# Minibinder variants against an Imm33-like domain-containing protein

The target is a bacterial Imm33-like domain-containing protein.

Target sequence: MQNDPSEICRRFDKVYLPPDAEQKVGIALGSLGNVPLHAVRIHPENGTSGWYIYGGEHSTDADFYQPLHVAHLAESCPDIVPYLALPPGWRVLLAPDYEDVWFDSELLKSVTDGS

Starting binder sequence: HPKIEKIKRFIKTMKDDQEFFEINMMAKALQKELPGNKEVDSLLKEARAKVTKYVLSEMKNNPKYHFQ

Computed backbone of the complex, before any changes:
Amino acid sequence: MQNDPSEICRRFDKVYLPPDAEQKVGIALGSLGNVPLHAVRIHPENGTSGWYIYGGEHSTDADFYQPLHVAHLAESCPDIVPYLALPPGWRVLLAPDYEDVWFDSELLKSVTDGS
Amino acid sequence: HPKIEKIKRFIKTMKDDQEFFEINMMAKALQKELPGNKEVDSLLKEARAKVTKYVLSEMKNNPKYHFQ
């Protein structure tokens, strides 16, 4: 169905907010072999793109996510790269032959900065 | 509708991301089967909101990534 990674961004042509290559994602590198792949984008802060990426089950461990520059993301998780231009508030869920992408306003209700 | 009742029960007992993945797939398929059904739409939003709360809690607890 959708074989062209860039086509995802065109489906949401109203909003296109790619992160800078030097910004960071939070990525659970040890989890990426698990299905499904989850990505969520919150408001960017202090060098972060706002993206958090994990596979399978989320975790409350403090070391679950590692920082990774966007420039290096294709090496660790190429499947998520086409979705990175989706703005804050968007979620992605990927599995073999399965894609779901949606806006979730709850992602934008995270802890306010400096409170 | 029996599929709606099944999804309601699964959301009530949902404990992890695997169950969320299954619920999300079932609700999306049911939206396609019953286009415009407000109860199905609401159930999908409910399941998604529940998981989002857990994910946000993790982000708040990870000082390596999002802070000062």
């Amino acid at each position: 169905m959708q074989n062209d990674p860039s086509e995802i961004c065109r489906r949401f042509d109203k909003v296109y907010l790619p992160p800078d290559a030097e910004q960071k994602v939070g990525i659970a590198l040890g989890s990426l072999g698990n299905v499904p792949l989850h990505a969520v984008r919150i408001h960017p802060e202090n060098g972060t793109s706002g993206w958090y990426i994990y596979g399978g089950e989320h975790s409350t461990d403090a070391d679950f996510y590692q920082p990774l520059h966007v420039a290096h993301l294709a090496e660790s998780c190429p499947d998520i790269v086409p979705y990175l231009a989706l703005p804050p508030g968007w979620r992605v869920l990927l599995a073999p032959d399965y894609e779901d992408v949606w806006f979730d306003s709850e992602l934008l209700k995270s802890v306010t900065d400096g409170s | 509708h029996p599929k709606i009742e099944k999804i309601k029960r699964f959301i009530k007992t949902m404990k992890d991301d695997q169950e969320f993945f299954e619920i999300n797939m079932m609700a999306k398929a049911l939206q396609k089967e019953l286009p415009g059904n407000k109860e199905v739409d609401s159930l999908l939003k409910e399941a998604r909101a529940k998981v989002t709360k857990y994910v946000l809690s993790e982000m708040k607890n990870n000082p390596k990534y999002h802070f000062q």

All structures and binding outcomes described here are computed predictions, not measurements.

Step 1. The starting design takes F21I, E58S and Y65W. Binder F21 rests on target P36, L93, A95 and Y98, E58 meets target H58 and T60, and binder Y65 hydrogen-bonds to target T48 and nearby backbone. The calculation rates the variant about level, so the start remains the running best. The tryptophan trades those bonds for one to target Y52, the isoleucine shifts toward target H38, and the serine retains only target T60. Gains and losses may cancel.

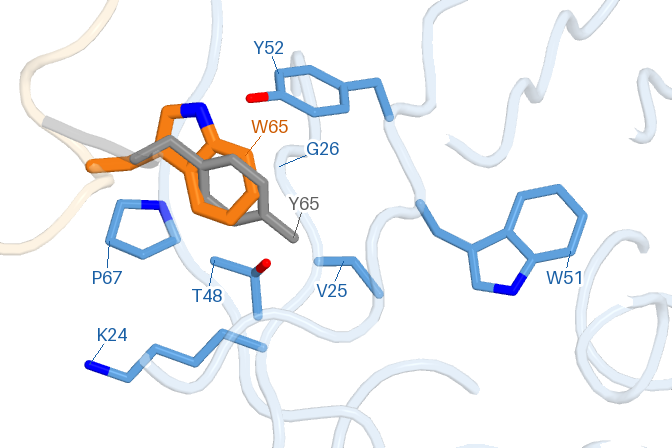
Y65W near target T48, Y52 and P67, with the old side chain gray, the new one orange and target residues blue. Throughout, dashed lines are the polar contacts of just the one model drawn; the text counts only contacts that most of the models share.

Step 2. D17E and K28R alter an aspartate hydrogen-bonded to target Y54 and H58 and a lysine paired with target D100. The pair is favored by the calculation and becomes the running best. Binder E17 still bonds to target Y54 and the H58 backbone, and R28 keeps the salt bridge. Arginine's broad charged group may suit the carboxylate, but neither mutation is tested alone.

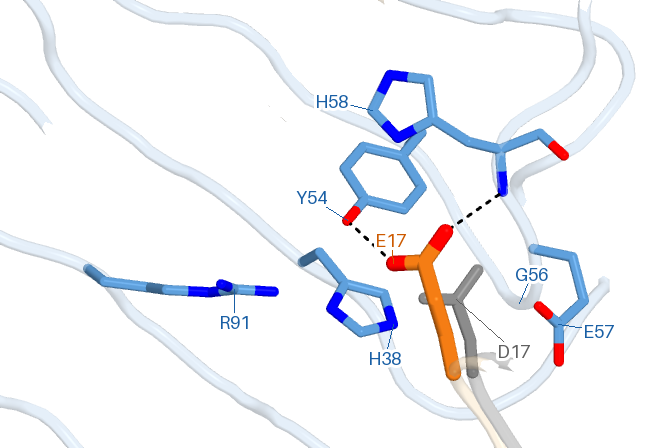
D17E beside target Y54, E57 and H58.

Step 3. T52W replaces a threonine that hydrogen-bonds to target R91 and D104, while S57M changes a serine with no stable partner. The variant underperforms badly in silico. Binder W52 reaches target V40 and I42 but gives up both bonds, and M57 stays off the interface. This site probably suits a small polar group better than a bulky ring.

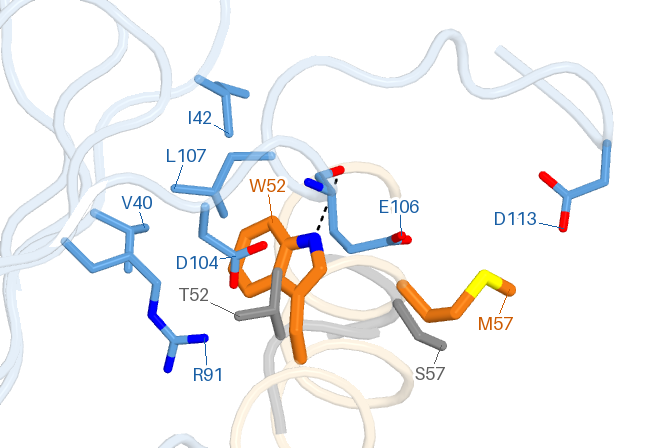
T52W and S57M, with target V40, I42, R91 and D104.

Step 4. M59I and K64F change a methionine lying against target I42, Y52 and Y65 and a lysine salt-bridged to target D63. By the model, this design is far more likely to bind, and it becomes the running best. Binder F64 spreads across target V25, G26, T48, Y52, Y65, Q66 and P67, while I59 stays on the two tyrosines. Covering this uncharged patch plausibly outweighs the lost salt bridge, though the isoleucine may also contribute.

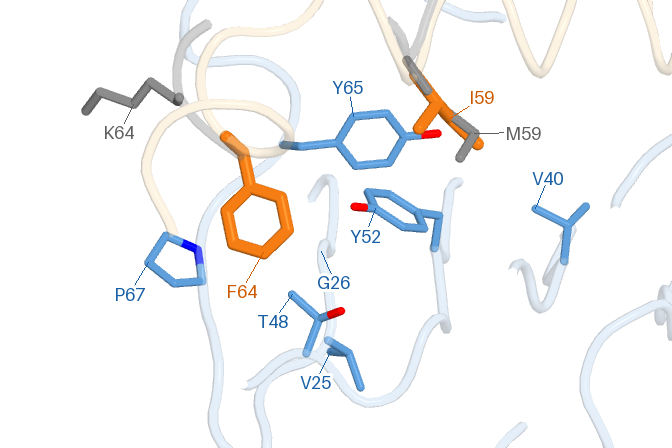
K64F and M59I among target V25, Y52, Y65 and P67.

Step 5. D16T and E17D act on two acidic residues near target E57, the second also bonded to target Y54 and H58. The calculation disfavors the combination. Binder T16 only grazes target E57, and D17 keeps the hydrogen bonds. Removing a repelling charge might be expected to help, so these contacts do not explain the decline.

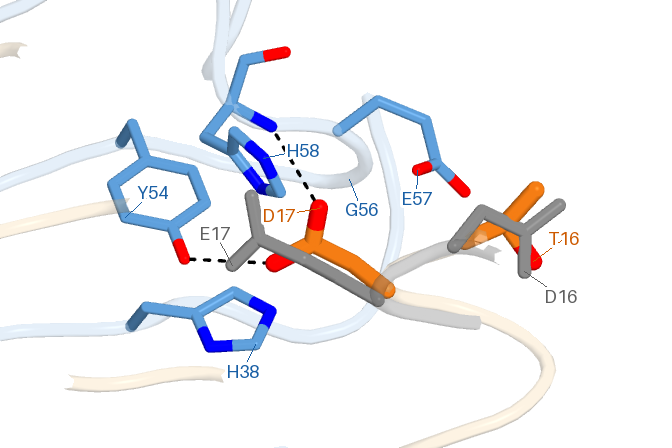
E17D and D16T near target Y54, E57 and H58.

Step 6. F21Y adds a hydroxyl to the ring on target P36, L93, A95 and Y98, and L56E replaces a leucine brushing target I42, E106 and L107. In silico, the result underperforms the running best. Binder Y21 loses target A95, and E56 sits loosely by target E106, K109 and S110. Added polarity near hydrophobic surface could be costly at either site.

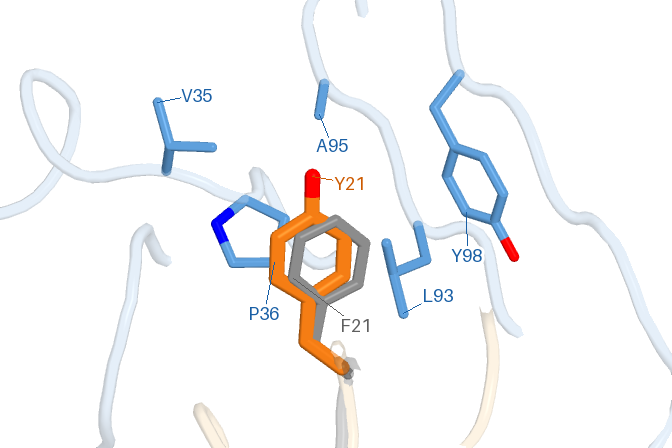
F21Y against target P36, L93, A95 and Y98.

Step 7. D16H, F21E and I59F come together. The old residues touch, respectively, target E57, the hydrophobic patch around target P36, and target Y52 and Y65. The model finds this variant far less likely to bind. It cannot place the binder reliably, so the new contacts are unknown. A charge on the hydrophobic patch is one plausible cause.

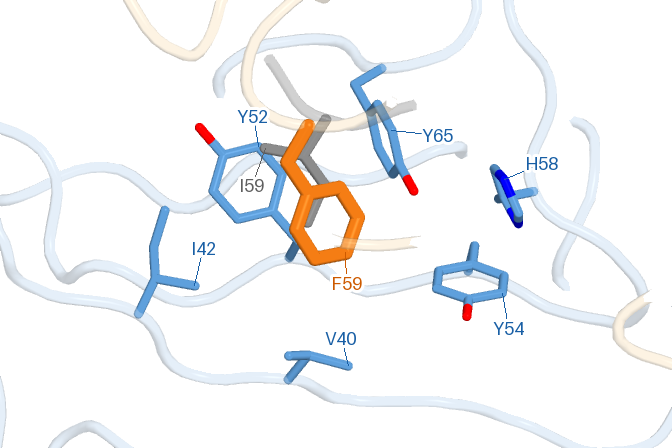
I59F with target V40, Y52 and Y65.

Step 8. The mutations are E17D, Y54K and N62S. Binder E17 bonds to target Y54 and H58, the binder's own Y54 leans on that histidine, and N62 touches target Y65. This set is disfavored by the calculation. The aspartate lacks the bond to the histidine side chain, the lysine finds no lasting partner, and the serine makes only faint contact. Any of these losses could matter.

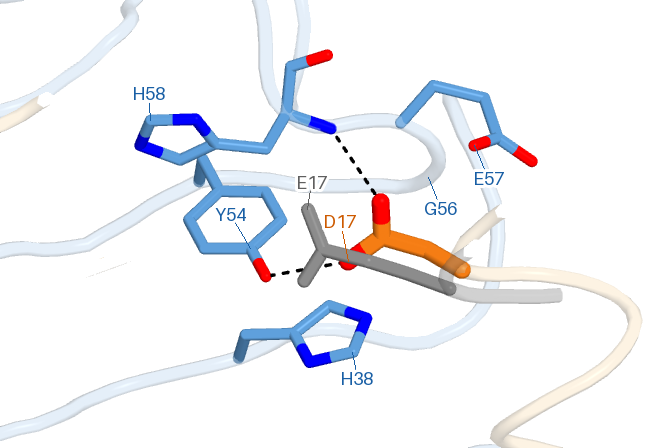
E17D alongside target H38, Y54 and H58.

Step 9. K53Y and E58N replace a lysine skimming target E106 and a glutamate resting on target H58. Binding is less likely, by the model. Binder Y53 has no consistent contact, and N58 stays on the histidine. Lost charge attraction is possible, but the contacts give no clear reason.

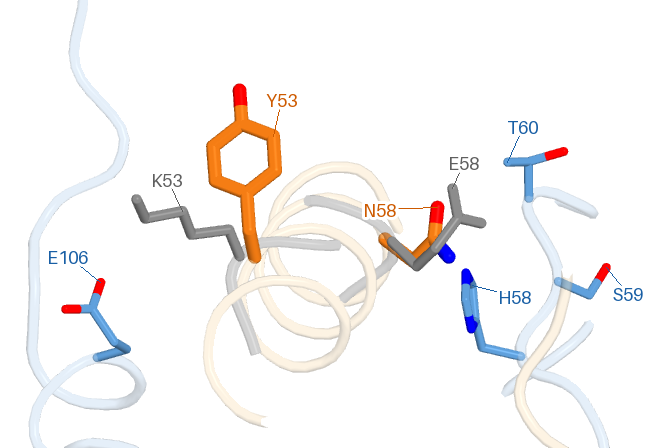
E58N and K53Y, with target H58, T60 and E106.

Step 10. D16T and E17D, at the acidic pair beside target E57, return with V51N, at a valine that scarcely reaches target R91. The design outperforms the running best in silico and takes its place. Binder N51 now hydrogen-bonds to target R91. Since only V51N separates this variant from step 5, it accounts for the turnaround, probably because an amide can accept a bond from arginine and valine cannot.

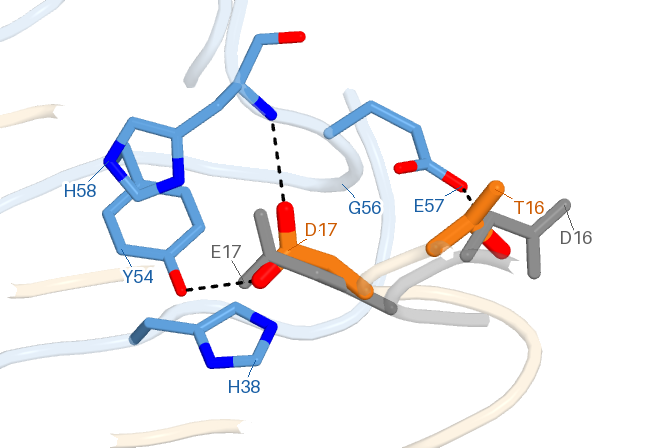
E17D and D16T beside target H38, Y54, E57 and H58.

Step 11. A49K, Y65F and Q68Y change an alanine close to target D104 and E106, a tyrosine that touches target I42 and bonds to E45, and a glutamine on target T48. The calculation disfavors them. Binder K49 gains a salt bridge to target E106, the phenylalanine loses the hydrogen bond, and Y68 moves to target P67. The new bridge seems not to repay the changes near the binder's C-terminus.

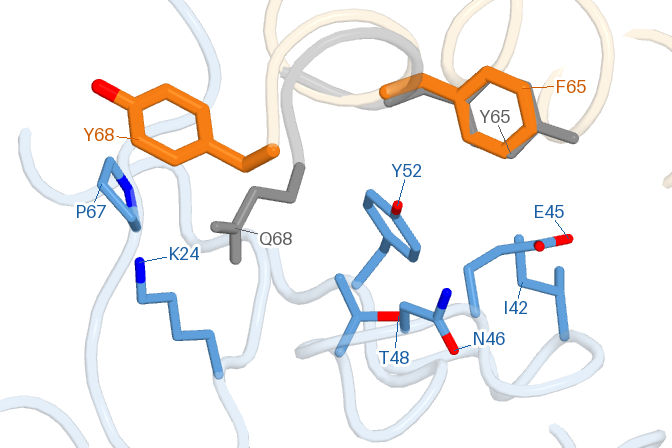
Q68Y and Y65F near target I42, E45, T48 and P67.

Step 12. F21R, V55M and K60S are combined. Binder F21 covers target P36, L93 and Y98, V55 sits against target V40, Y54 and H58, and K60 lightly meets target K109 to V111. The variant is strongly disfavored by the calculation. The arginine retains only target P36, the methionine loses target H58, and the serine touches target V111. Poorer cover of the hydrophobic patch is a likely contributor.

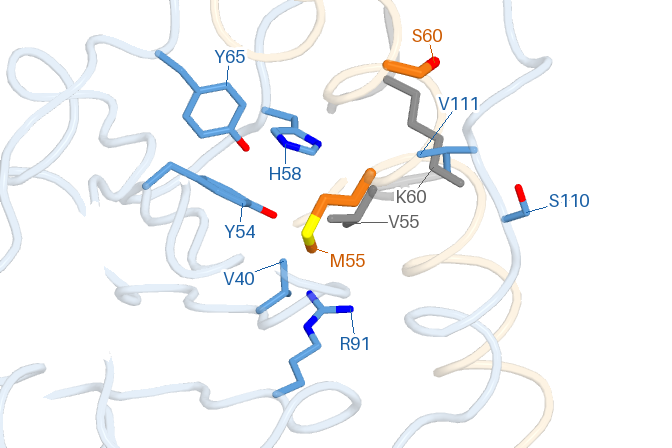
V55M and K60S with target V40, Y54, H58 and V111.

Step 13. Q18N, F20I and F21S shrink a glutamine bonded to target V35 and E57, a ring on target W102, and the ring on target P36, L93 and Y98. In silico, the design underperforms by a wide margin. Binder N18 loses target V35, I20 leaves target W102, and S21 falls short of target Y98. The loss of aromatic packing may explain much of this.

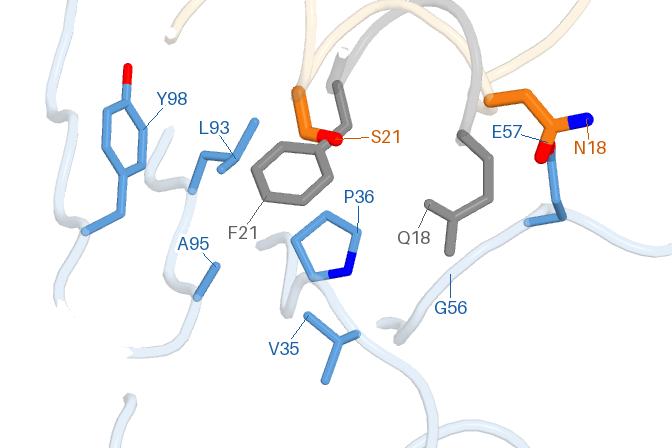
F21S and Q18N among target V35, P36, E57 and Y98.

Step 14. V55L and N62W enlarge the valine on target V40, Y54 and H58 and the asparagine on target Y65. The model rates the variant less likely to bind. Binder L55 keeps the same partners, while W62 extends over target G26, Y52, Y65 and Q66. Binder F64 loses the last two, suggesting that the rings compete for one surface.

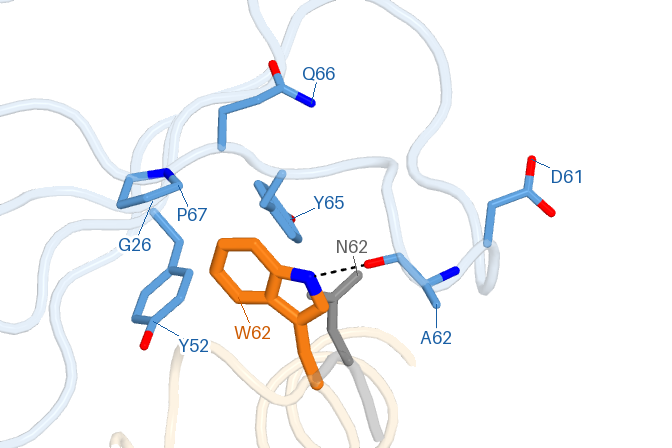
N62W beside target G26, Y52, Y65 and Q66.

Step 15. N24Y replaces an asparagine bonded to target Y98 and D100, and F64M replaces the ring on the patch around target Y52. Together they underperform in silico. Binder Y24 keeps both bonds, but M64 misses target V25 and T48, and binder D17 and Q18 lose backbone bonds to target E57. Thinner packing or a displaced helix could be responsible.

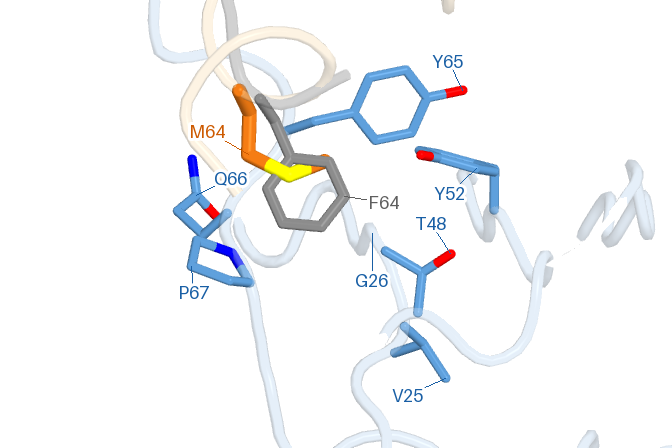
F64M with target V25, T48, Y52 and P67.

Step 16. D17L and R48K change the aspartate bonded to target Y54 and H58 and an arginine that pairs with target D100 and lies on W102. By the model, binding becomes much less likely. Binder K48 preserves both contacts, whereas L17 touches target P36, H38 and Y54 without side-chain hydrogen bonds. That points to the leucine, although the lysine is not cleared.

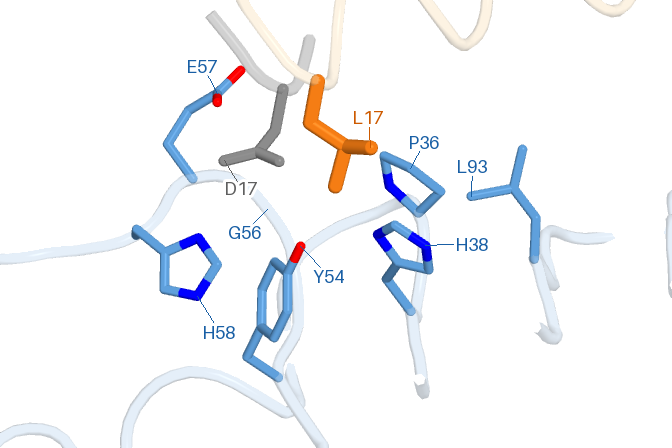
D17L near target P36, H38, Y54 and H58.

Step 17. F21I and R48F replace the ring on target P36, L93 and Y98 and the arginine on target D100 and W102. The calculation heavily disfavors the pair. Binder I21 reaches only target P36 and H38, and F48 keeps the tryptophan contact without the salt bridge. Because F21I is part of the neutral step 1, the lost bridge is the likelier cause, though the other residues differ there.

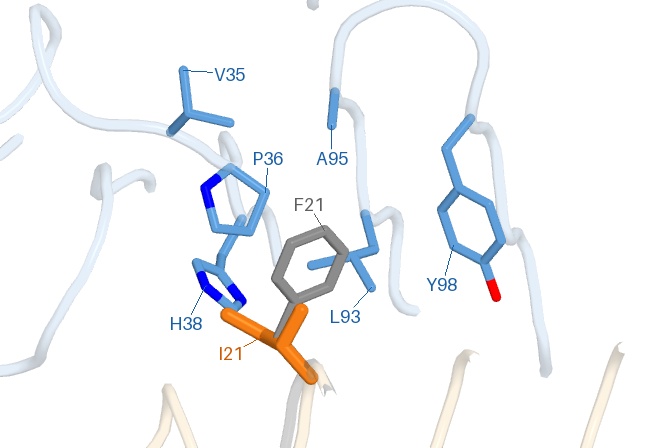
F21I against target P36, H38, L93 and Y98.

The best design overall is that of step 10, which far outperforms the start in silico. It carries D16T, K28R, V51N, M59I and K64F, with position 17 back at aspartate.

Final binder sequence: HPKIEKIKRFIKTMKTDQEFFEINMMARALQKELPGNKEVDSLLKEARAKNTKYVLSEIKNNPFYHFQ

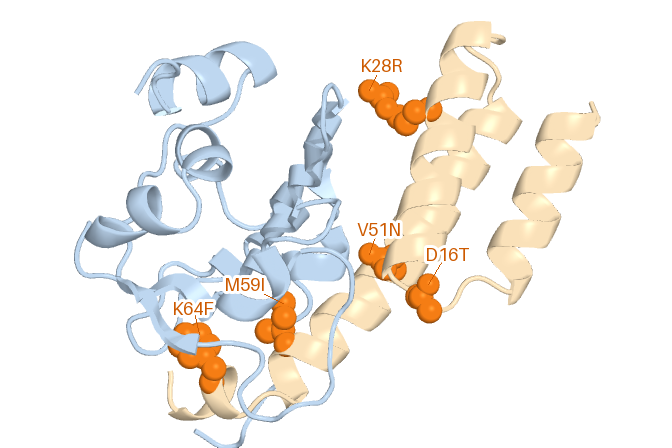
The final complex, with the target pale blue, the binder pale orange and side chains that differ from the start as orange spheres.

The predictions favor a binder that covers two largely nonpolar patches with aromatic rings. Binder F64, supported by I59, lies on the surface around target Y52 and Y65. Binder F21 covers target P36, L93 and Y98, with its neighbor F20 on target W102.

They also favor matched polar partners: an acidic residue at binder position 17 for target Y54 and H58, small hydrogen-bonding residues at 51 and 52 for target R91 and D104, and positive charges at 28 and 48 for target D100. Of the retained mutations, only V51N is isolated by a comparison, so the other preferences are inferred from combinations.

Variants fare worse in the model when they include a polar or charged residue at binder position 21, a hydrophobic one at 17 or 48, or extra bulk at 52, 55 or 62. New contacts are best avoided where they cost one of the polar pairings above or crowd the ring at 64.